Designing a minibinder against GldH, one substitution or pair at a time

A tryptophan in a loop is the most distinctive residue of this binding site, which it shares with several tyrosines, a phenylalanine, an arginine and a group of acidic side chains. The target is the gliding motility lipoprotein GldH from Saprospiraceae, possibly just one domain of it, and the binder is an 83-residue miniprotein. All structures and binding effects here are predicted by computer, not measured.

Target sequence: MIRAAFIAFTFLLTLSACDRGVLVSEKWKWKDQQWINGDKKSFVMEALDTTTVYQMDIQLSHEETYKYQNLYIKTLTKYPSGKEVSSVTSLELINEDGSWAGDKGEGGRKVDIPLQHRFTFPEVGSYTWSVEPFMRVDTVEGINSLKVVCRQVKE

Starting binder sequence: EPKISEDAALKWKNSAANAPEGYPDLSDAPWFKETNRLLDEGKAKEALALYKENLDKTPADSLKGKHMKFKYERLKKLVKKAQ

Co-folded model of the target and the binder:
């Protein structure tokens, strides 16, 4: 009885490592390193107010053999009201001297690119955000992964 | 004479054909082919000047003008860093 009681009172503390301020973190991988035209990637963001300031960052992983200096993407944001806003953005992948930006990683290079520096959500509710390649090819070769993080800005 | 690496020049040239949909494909333009020939001959400053001449003839607010401006600024940086 006493031994069983001691074992039963062992306290297990689990520490939850919450990434505070992260609204969304989504990542997509391409096993064949091919991002096909029309392959939209999307997620939903829930805005609780219109005053909290966020930033949105992209991390792109590409092969050393990627043959362009940049990647054009088209983004689409659908607002809770049904309003849609699209944008074309160039993800810059090279340094000023023409060498690959970012860090070496398994499978190539990882480049961190600020997409939106500081913004607020103009409406409360659910936003659908999507991204697709916007290149003049049927298939963008040499793309390993894309990560998009929307986080609250401190300060 | 600044000497741009072959790899950097190739990526720059390749990106002309992969402008966003609705943008012109610069790769077929005779002036762009001449720009590429000048680059291949190590005449980077002449290539940059020829490119700028054609950029200046293009409306700046057009999609074509914006694409050409982006490529011009990149080539200019490559030329400057090669010195």
């Amino acid at each position: 009885m006493i031994r069983a009681a001691f074992i039963a009172f062992t306290f297990l503390l689990t520490l939850s490592a919450c990434d505070r301020g992260v609204l969304v973190s989504e990542k997509w991988k391409w096993k064949d390193q091919q991002w096909i035209n029309g392959d939209k990637k999307s997620f939903v963001m829930e805005a609780l107010d219109t005053t909290t300031v966020y930033q949105m960052d992209i991390q792109l992983s590409h092969e050393e053999t990627y043959k362009y200096q940049n990647l054009y993407i088209k983004t689409l944001t659908k607002y809770p009201s049904g309003k849609e806003v699209s944008s074309v953005t160039s993800l810059e992948l090279i340094n000023e001297d023409g060498s690959w930006a970012g860090d070496k990683g398994e499978g190539g290079r990882k480049v961190d690119i600020p997409l939106q520096h500081r913004f607020t959500f103009p409406e409360v509710g659910s936003y659908t955000w999507s991204v697709e390649p916007f290149m003049r090819v049927d298939t963008v070769e040499g793309i390993n992964s894309l990560k998009v993080v929307c986080r609250q800005v401190k300060e | 004479e600044p000497k741009i690496s072959e790899d950097a020049a190739l990526k720059w040239k390749n990106s002309a054909a992969n402008a966003p949909e609705g943008y012109p494909d610069l790769s077929d333009a005779p002036w762009f082919k001449e720009t590429n020939r000048l680059l291949d001959e190590g005449k980077a400053k002449e290539a940059l000047a020829l490119y700028k001449e054609n950029l200046d003839k293009t409306p700046a607010d057009s999609l074509k003008g914006k694409h050409m401006k982006f490529k011009y600024e990149r080539l200019k940086k490559l030329v400057k860093k090669a010195q």

At the start, the binder's helix 1 lies against target K67, Y68, Q69 and the tryptophan, W100. The binder loop that follows runs past target Y72, F134, M135 and R136. Binder helix 4 meets target Y72, E92, I94, E96 and D97. Each step changes the incumbent, meaning the best design so far, and is compared with it. Substitutions are always in the binder.

Does P20F+K77H sacrifice binding strength? Result: yes, predicted strength falls. In the incumbent, binder P20 rests against target Y72 and F134 while its backbone hydrogen-bonds to R136, and K77 in helix 4 forms a salt bridge with target E96. The variant cannot be placed reliably on the target. Phenylalanine is bulkier than proline and frees the backbone, and histidine is mostly uncharged, so either could be responsible. The starting design stays.

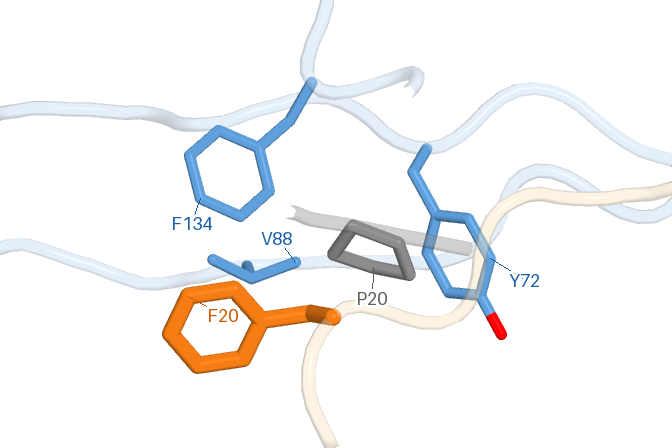
P20F beside target Y72, V88 and F134, with the old side chain in gray, the new one in orange and target residues in blue. In every panel, a dashed line is a polar contact in that particular model; the discussion ignores those that don't recur across predictions.

Does N14S+H67Y render the binder less effective at binding the target? Result: yes, it is predicted to be less effective. Binder N14, in helix 1, hydrogen-bonds to the backbone of target K67 and lies against Y68. Binder H67, in helix 4, hydrogen-bonds to target Y72. Serine may be too short and tyrosine too long to keep these bonds, but no dependable binding mode emerges to check this against. Both are dropped.

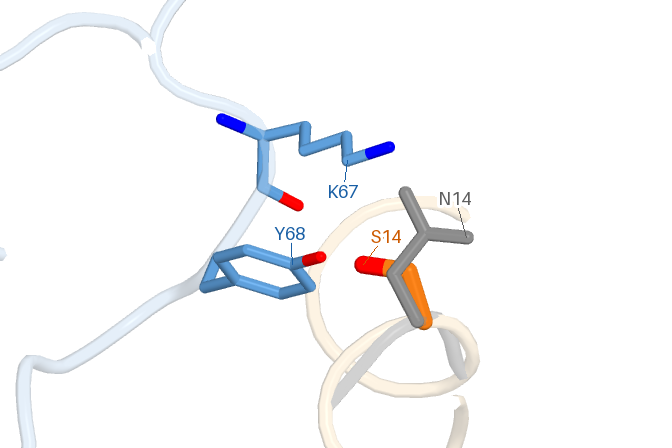
N14S near target K67 and Y68, with the variant laid onto the earlier design's pose.

Does F70R+K77W reduce the binder's affinity for the target? Result: yes, it reduces the computed affinity. Binder F70, in helix 4, sits against target E92, so arginine might seem a natural partner there, while tryptophan gives up the charge that pairs K77 with target E96. The modelled complex is too uncertain to separate their effects, and neither is kept.

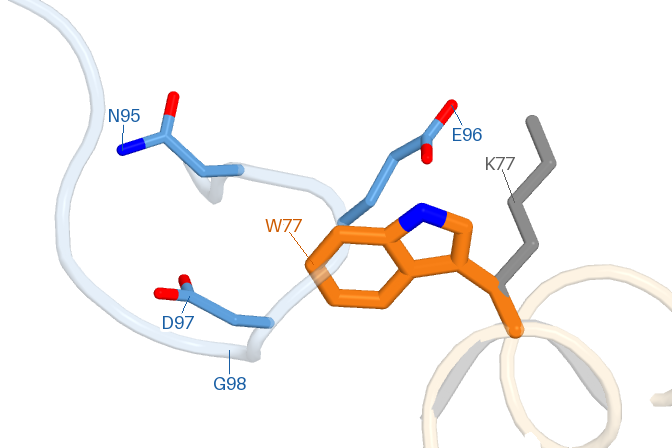
K77W near target N95, E96, D97 and G98, with the variant overlaid on the earlier design's pose.

Briefly: what does L78V+K81E do to binding? Result: it is predicted to impair it. Near the end of helix 4, binder L78 touches target D97, and K81 touches E96 and D97. The variant finds no trustworthy position on the target. Glutamate may be repelled by this acidic loop, and valine is shorter than leucine and less suited to a helix. The incumbent stands.

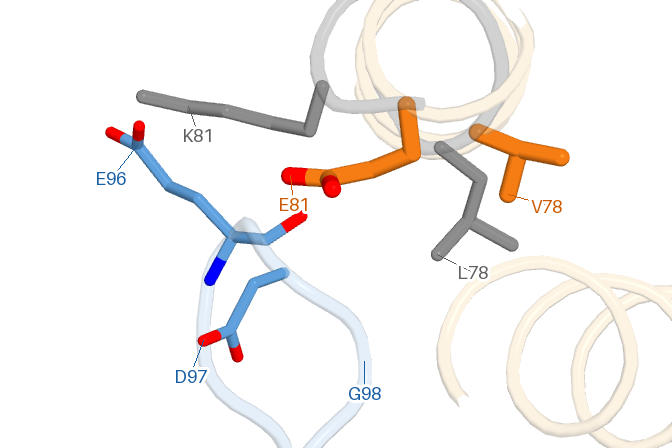
L78V and K81E beside target E96, D97 and G98.

Is the P20E variant likely to gain or lose affinity for the target? Result: it is expected to lose affinity. This substitution is enough by itself to leave the binding mode unresolved. A plausible reading is that the compact, rigid proline both shapes the binder loop and fits against the rings of target Y72 and F134, which a flexible, charged glutamate would do poorly. P20 stays.

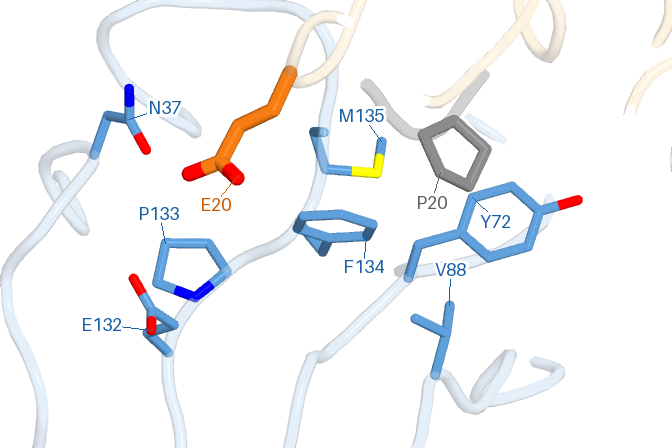
P20E among target N37, Y72, V88, E132, P133, F134 and M135, with the variant set onto the earlier design's pose.

Does N14D sacrifice binding strength? Result: yes, modelled strength is sacrificed. Aspartate has nearly the shape of asparagine, but it carries a charge and cannot donate a hydrogen bond. If N14 acts as a donor to the backbone of target K67, that would explain the loss, though the variant's placement is too doubtful to confirm it. N14 is retained.

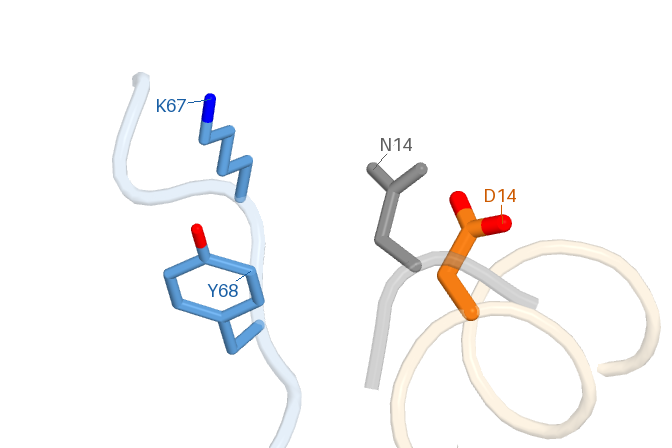
N14D beside target K67 and Y68.

Does F70E+K81Y render the binder less effective at binding the target? Result: no, it is predicted to be far more effective. Where binder F70 lay against target E92, E70 hydrogen-bonds to target Y72. Binder Y81 keeps the lysine's contacts with target E96 and D97 and adds a hydrogen bond to E96. Elsewhere, binder W12 comes to rest on target Q69, and binder R74 leaves target I94. Both new side chains seem to find polar partners, but the credit cannot be divided between them. The pair enters the incumbent.

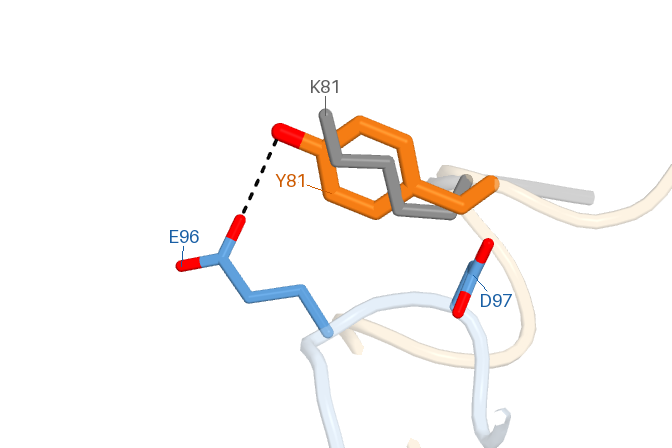
K81Y beside target E96 and D97.

Does D25Q+E70V reduce the binder's affinity for the target? Result: yes, predicted affinity drops. In the binder loop, Q25 lies against target R136 just as D25 does. Valine at 70, however, cannot hydrogen-bond to target Y72 and only grazes E92. That lost bond is the more visible suspect, although position 25 also loses its charge. The incumbent keeps D25 and E70.

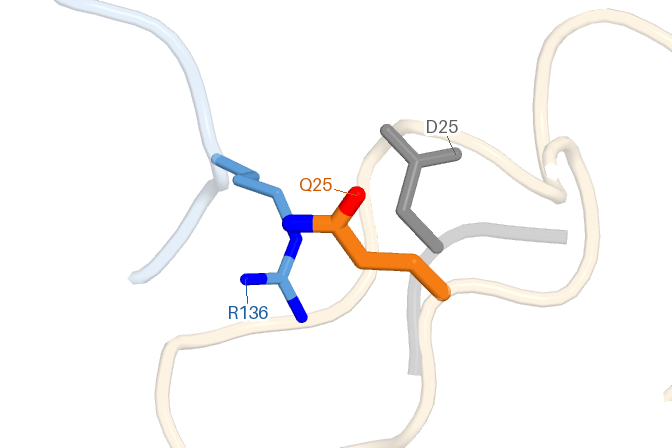
D25Q beside target R136.

Briefly: how does K11F+E21M affect binding? Result: it is predicted to impair it severely. Binder K11, in helix 1, now lies against target K67, Y68 and W100, and F11 trades Y68 for Q69. Binder E21 only brushes target F134, whereas M21 contacts N37 and F134 and forms a backbone hydrogen bond with the latter. Binder A19 loses its backbone bond to target R136, and binder E70 gains a bond to target S90 but sits near the like-charged E92. These mixed changes do not readily explain so large a loss. The pair is discarded.

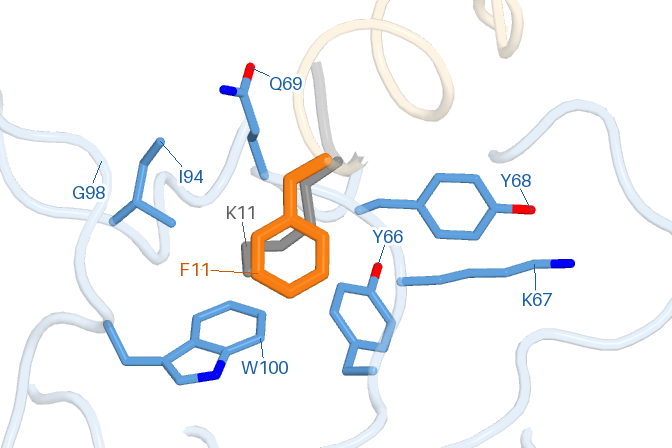
K11F among target Y66, K67, Y68, Q69, I94, G98 and W100.

Is the R74M+L78F variant likely to gain or lose affinity? Result: likely neither, as computed affinity roughly holds. Binder R74, in helix 4, touches target Q69 and forms a salt bridge with E92, while methionine makes only glancing contacts. F78 settles against target I94, E96 and G98 more closely than the leucine meets its neighbours. Binder N18 gains a hydrogen bond to the backbone of target R136, and binder Y81 loses its bond to target E96. Gains and losses may cancel, and the incumbent is unchanged.

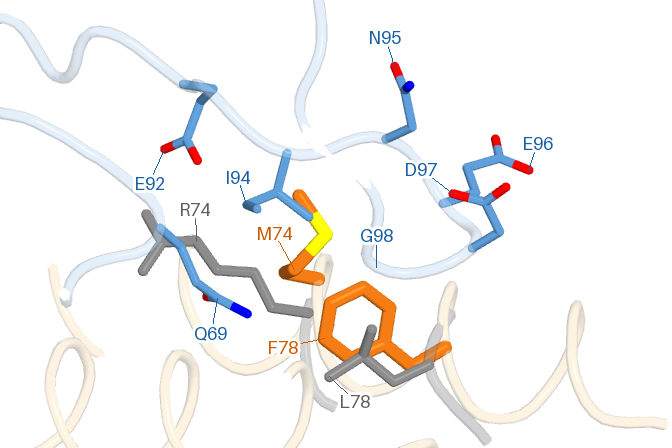
R74M and L78F near target Q69, E92, I94, N95, E96, D97 and G98.

Does P20V+Y81H sacrifice binding strength? Result: yes, predicted strength falls sharply. The incumbent has P20 against target F134, with a backbone bond to R136, and Y81 hydrogen-bonded to target E96. No reliable complex is found for the variant. The loss fits the idea that the loop needs its proline, since even a small hydrophobic replacement lacks the ring, but the shorter histidine at 81 may contribute too. Neither goes forward.

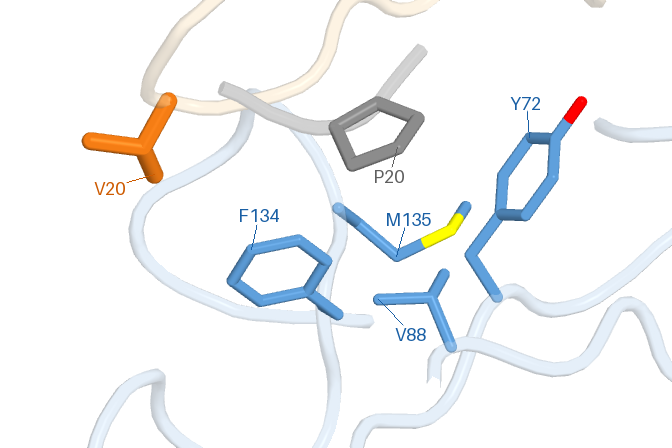
P20V near target Y72, V88, F134 and M135, with the variant superimposed on the earlier design's pose.

Does A19G render the binder less effective at binding the target? Result: no, it is computed to be far more effective. The backbone of binder A19 already hydrogen-bonds to target R136, and with glycine the bond runs from backbone to backbone. Binder E21 now lies against target F134 and bonds to its backbone too, and binder S15 closes on target Q69. Binder K11 and N18 lose contact with target Y68 and M135, respectively. Glycine can adopt backbone angles that are difficult for alanine, which probably lets the binder loop line up with the target's main chain. A19G joins the incumbent.

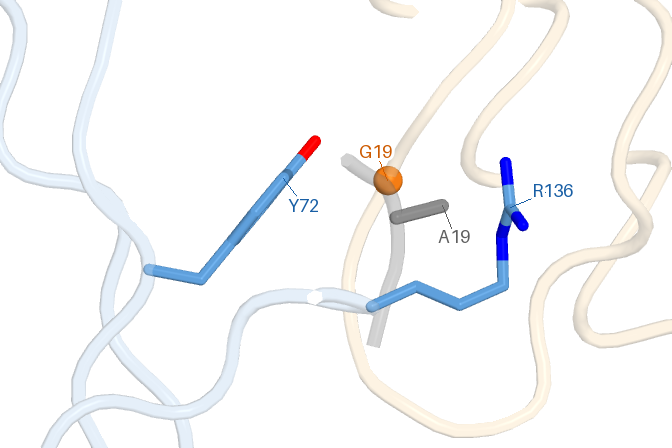
A19G near target Y72 and R136.

Does D25W+K77W reduce the binder's affinity for the target? Result: yes, modelled affinity is greatly reduced. In this incumbent, binder D25 forms a salt bridge with target R136, and binder K77 forms one with target E96. Tryptophans remove both charges and add much bulk, and the variant has no convincing placement. K77W has now featured in two losing pairs, but never alone, so its share is unclear. Both are set aside.

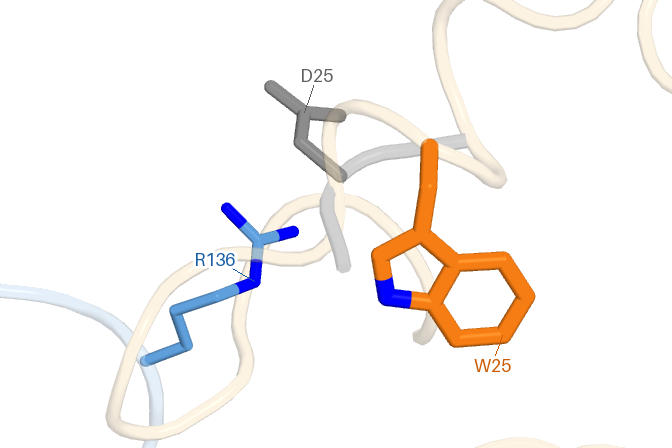
D25W near target R136, with the variant laid onto the earlier design's pose.

Briefly: what does K11F alone do to binding? Result: it is predicted to impair it badly. Both lysine and phenylalanine lie against target W100. Elsewhere, binder K71 gains a hydrogen bond to target N70, and binder L78 loses contact with target D97, which hardly accounts for the size of the drop. Lysine's flexible chain and positive charge may suit the tryptophan ring better than a second ring does. This substitution could also explain the earlier loss with K11F+E21M. K11 stays.

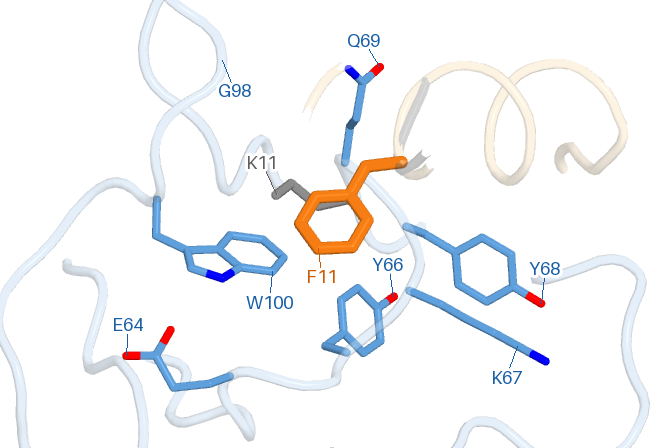
K11F among target E64, Y66, K67, Y68, Q69, G98 and W100.

Is the D25N variant likely to gain or lose affinity? Result: likely neither, with predicted affinity about the same. Asparagine gives up the salt bridge and keeps only faint contact with target R136, while binder K11 regains contact with target Y68. The salt bridge therefore seems dispensable, which suggests that lost charge at 25 is not the main problem in D25W+K77W. With no clear gain, the incumbent keeps D25.

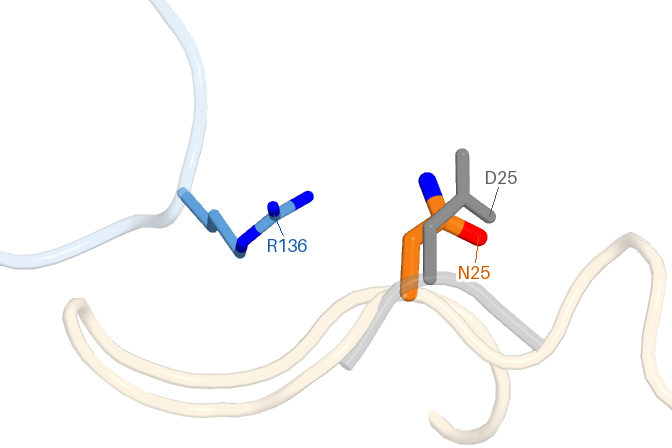
D25N beside target R136.

Does K71M+R74N sacrifice binding strength? Result: no, predicted strength improves. Position 71 in helix 4 is marginal either way, with lysine skimming target Y72 and methionine skimming Q69. Binder R74 contacts target Q69 and N70 and pairs with E92, whereas the shorter N74 hydrogen-bonds to Q69. Binder K11 gains a bond to the backbone of target G98, binder E70 gains one to target S90, and binder Y23 meets target R136, while binder Y81 loses its hold on target E96. A shorter polar residue at 74 may let the binder settle better, though neither substitution is tested alone. Both are carried forward.

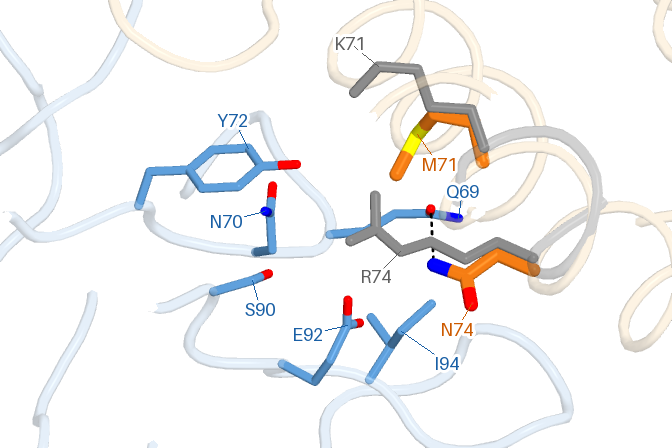
K71M and R74N near target Q69, N70, Y72, S90, E92 and I94.

Does E21R+K77E render the binder less effective at binding the target? Result: no, it is predicted to be about equally effective. Binder R21 keeps the contact and backbone bond with target F134, and adds hydrogen bonds to target N37 and the backbone of M135. Binder E77 still touches target E96, as the lysine does, but now sets like charges together, and binder P20 loses contact with target F134. The new bonds may offset these costs. The incumbent remains.

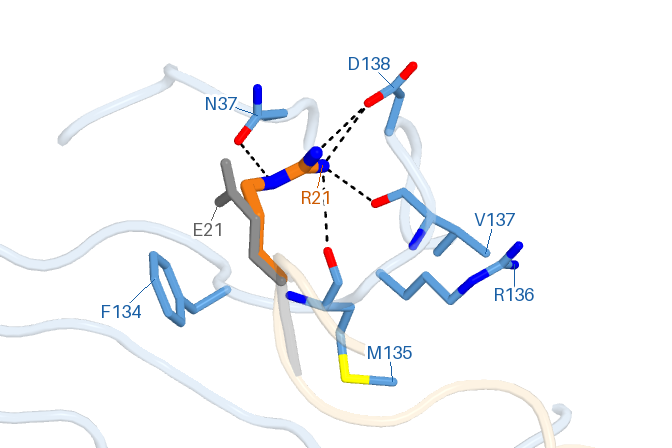
E21R among target N37, F134, M135, R136, V137 and D138.

The best design overall is the starting binder with A19G+F70E+K71M+R74N+K81Y. It is predicted to bind far better than the start, and its modelled interface is a confident one.

Final binder sequence: EPKISEDAALKWKNSAANGPEGYPDLSDAPWFKETNRLLDEGKAKEALALYKENLDKTPADSLKGKHMKEMYENLKKLVKYAQ

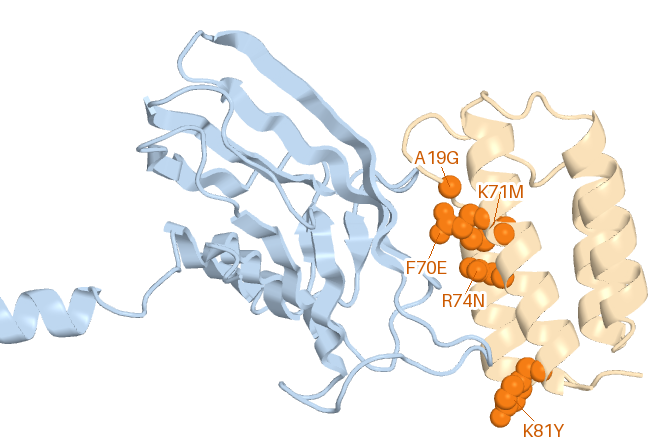
The final complex, with the target in pale blue, the binder in pale orange and the side chains that differ from the start as orange spheres.

What does this target want from a binder? Along target F134 to R136, the predictions favor a loop that offers backbone hydrogen bonds, with glycine at binder position 19 and proline at 20 against target Y72 and F134. Every variant that replaces the proline fares worse. Binder position 25 tolerates the loss of its charge, and 21 appears able to take arginine.

In helix 1, the predictions favor lysine at 11, lying on target W100 and bonding to the backbone of G98, and asparagine at 14, bonding to the backbone of target K67. Phenylalanine at 11 and aspartate at 14 are each predicted to weaken binding on their own.

In helix 4, the favored side chains are hydrogen-bond partners: histidine at 67 for target Y72, glutamate at 70 for Y72 and S90 despite the nearby E92, and asparagine at 74 for Q69. Binder K77, L78 and Y81 cover the target's acidic E96 and D97. This advice rests on paired substitutions and is less certain, as is the caution against tryptophan at 25 or 77. Overall, the predictions favor well-placed hydrogen bonds over added bulk, and the best design keeps neither of its starting salt bridges.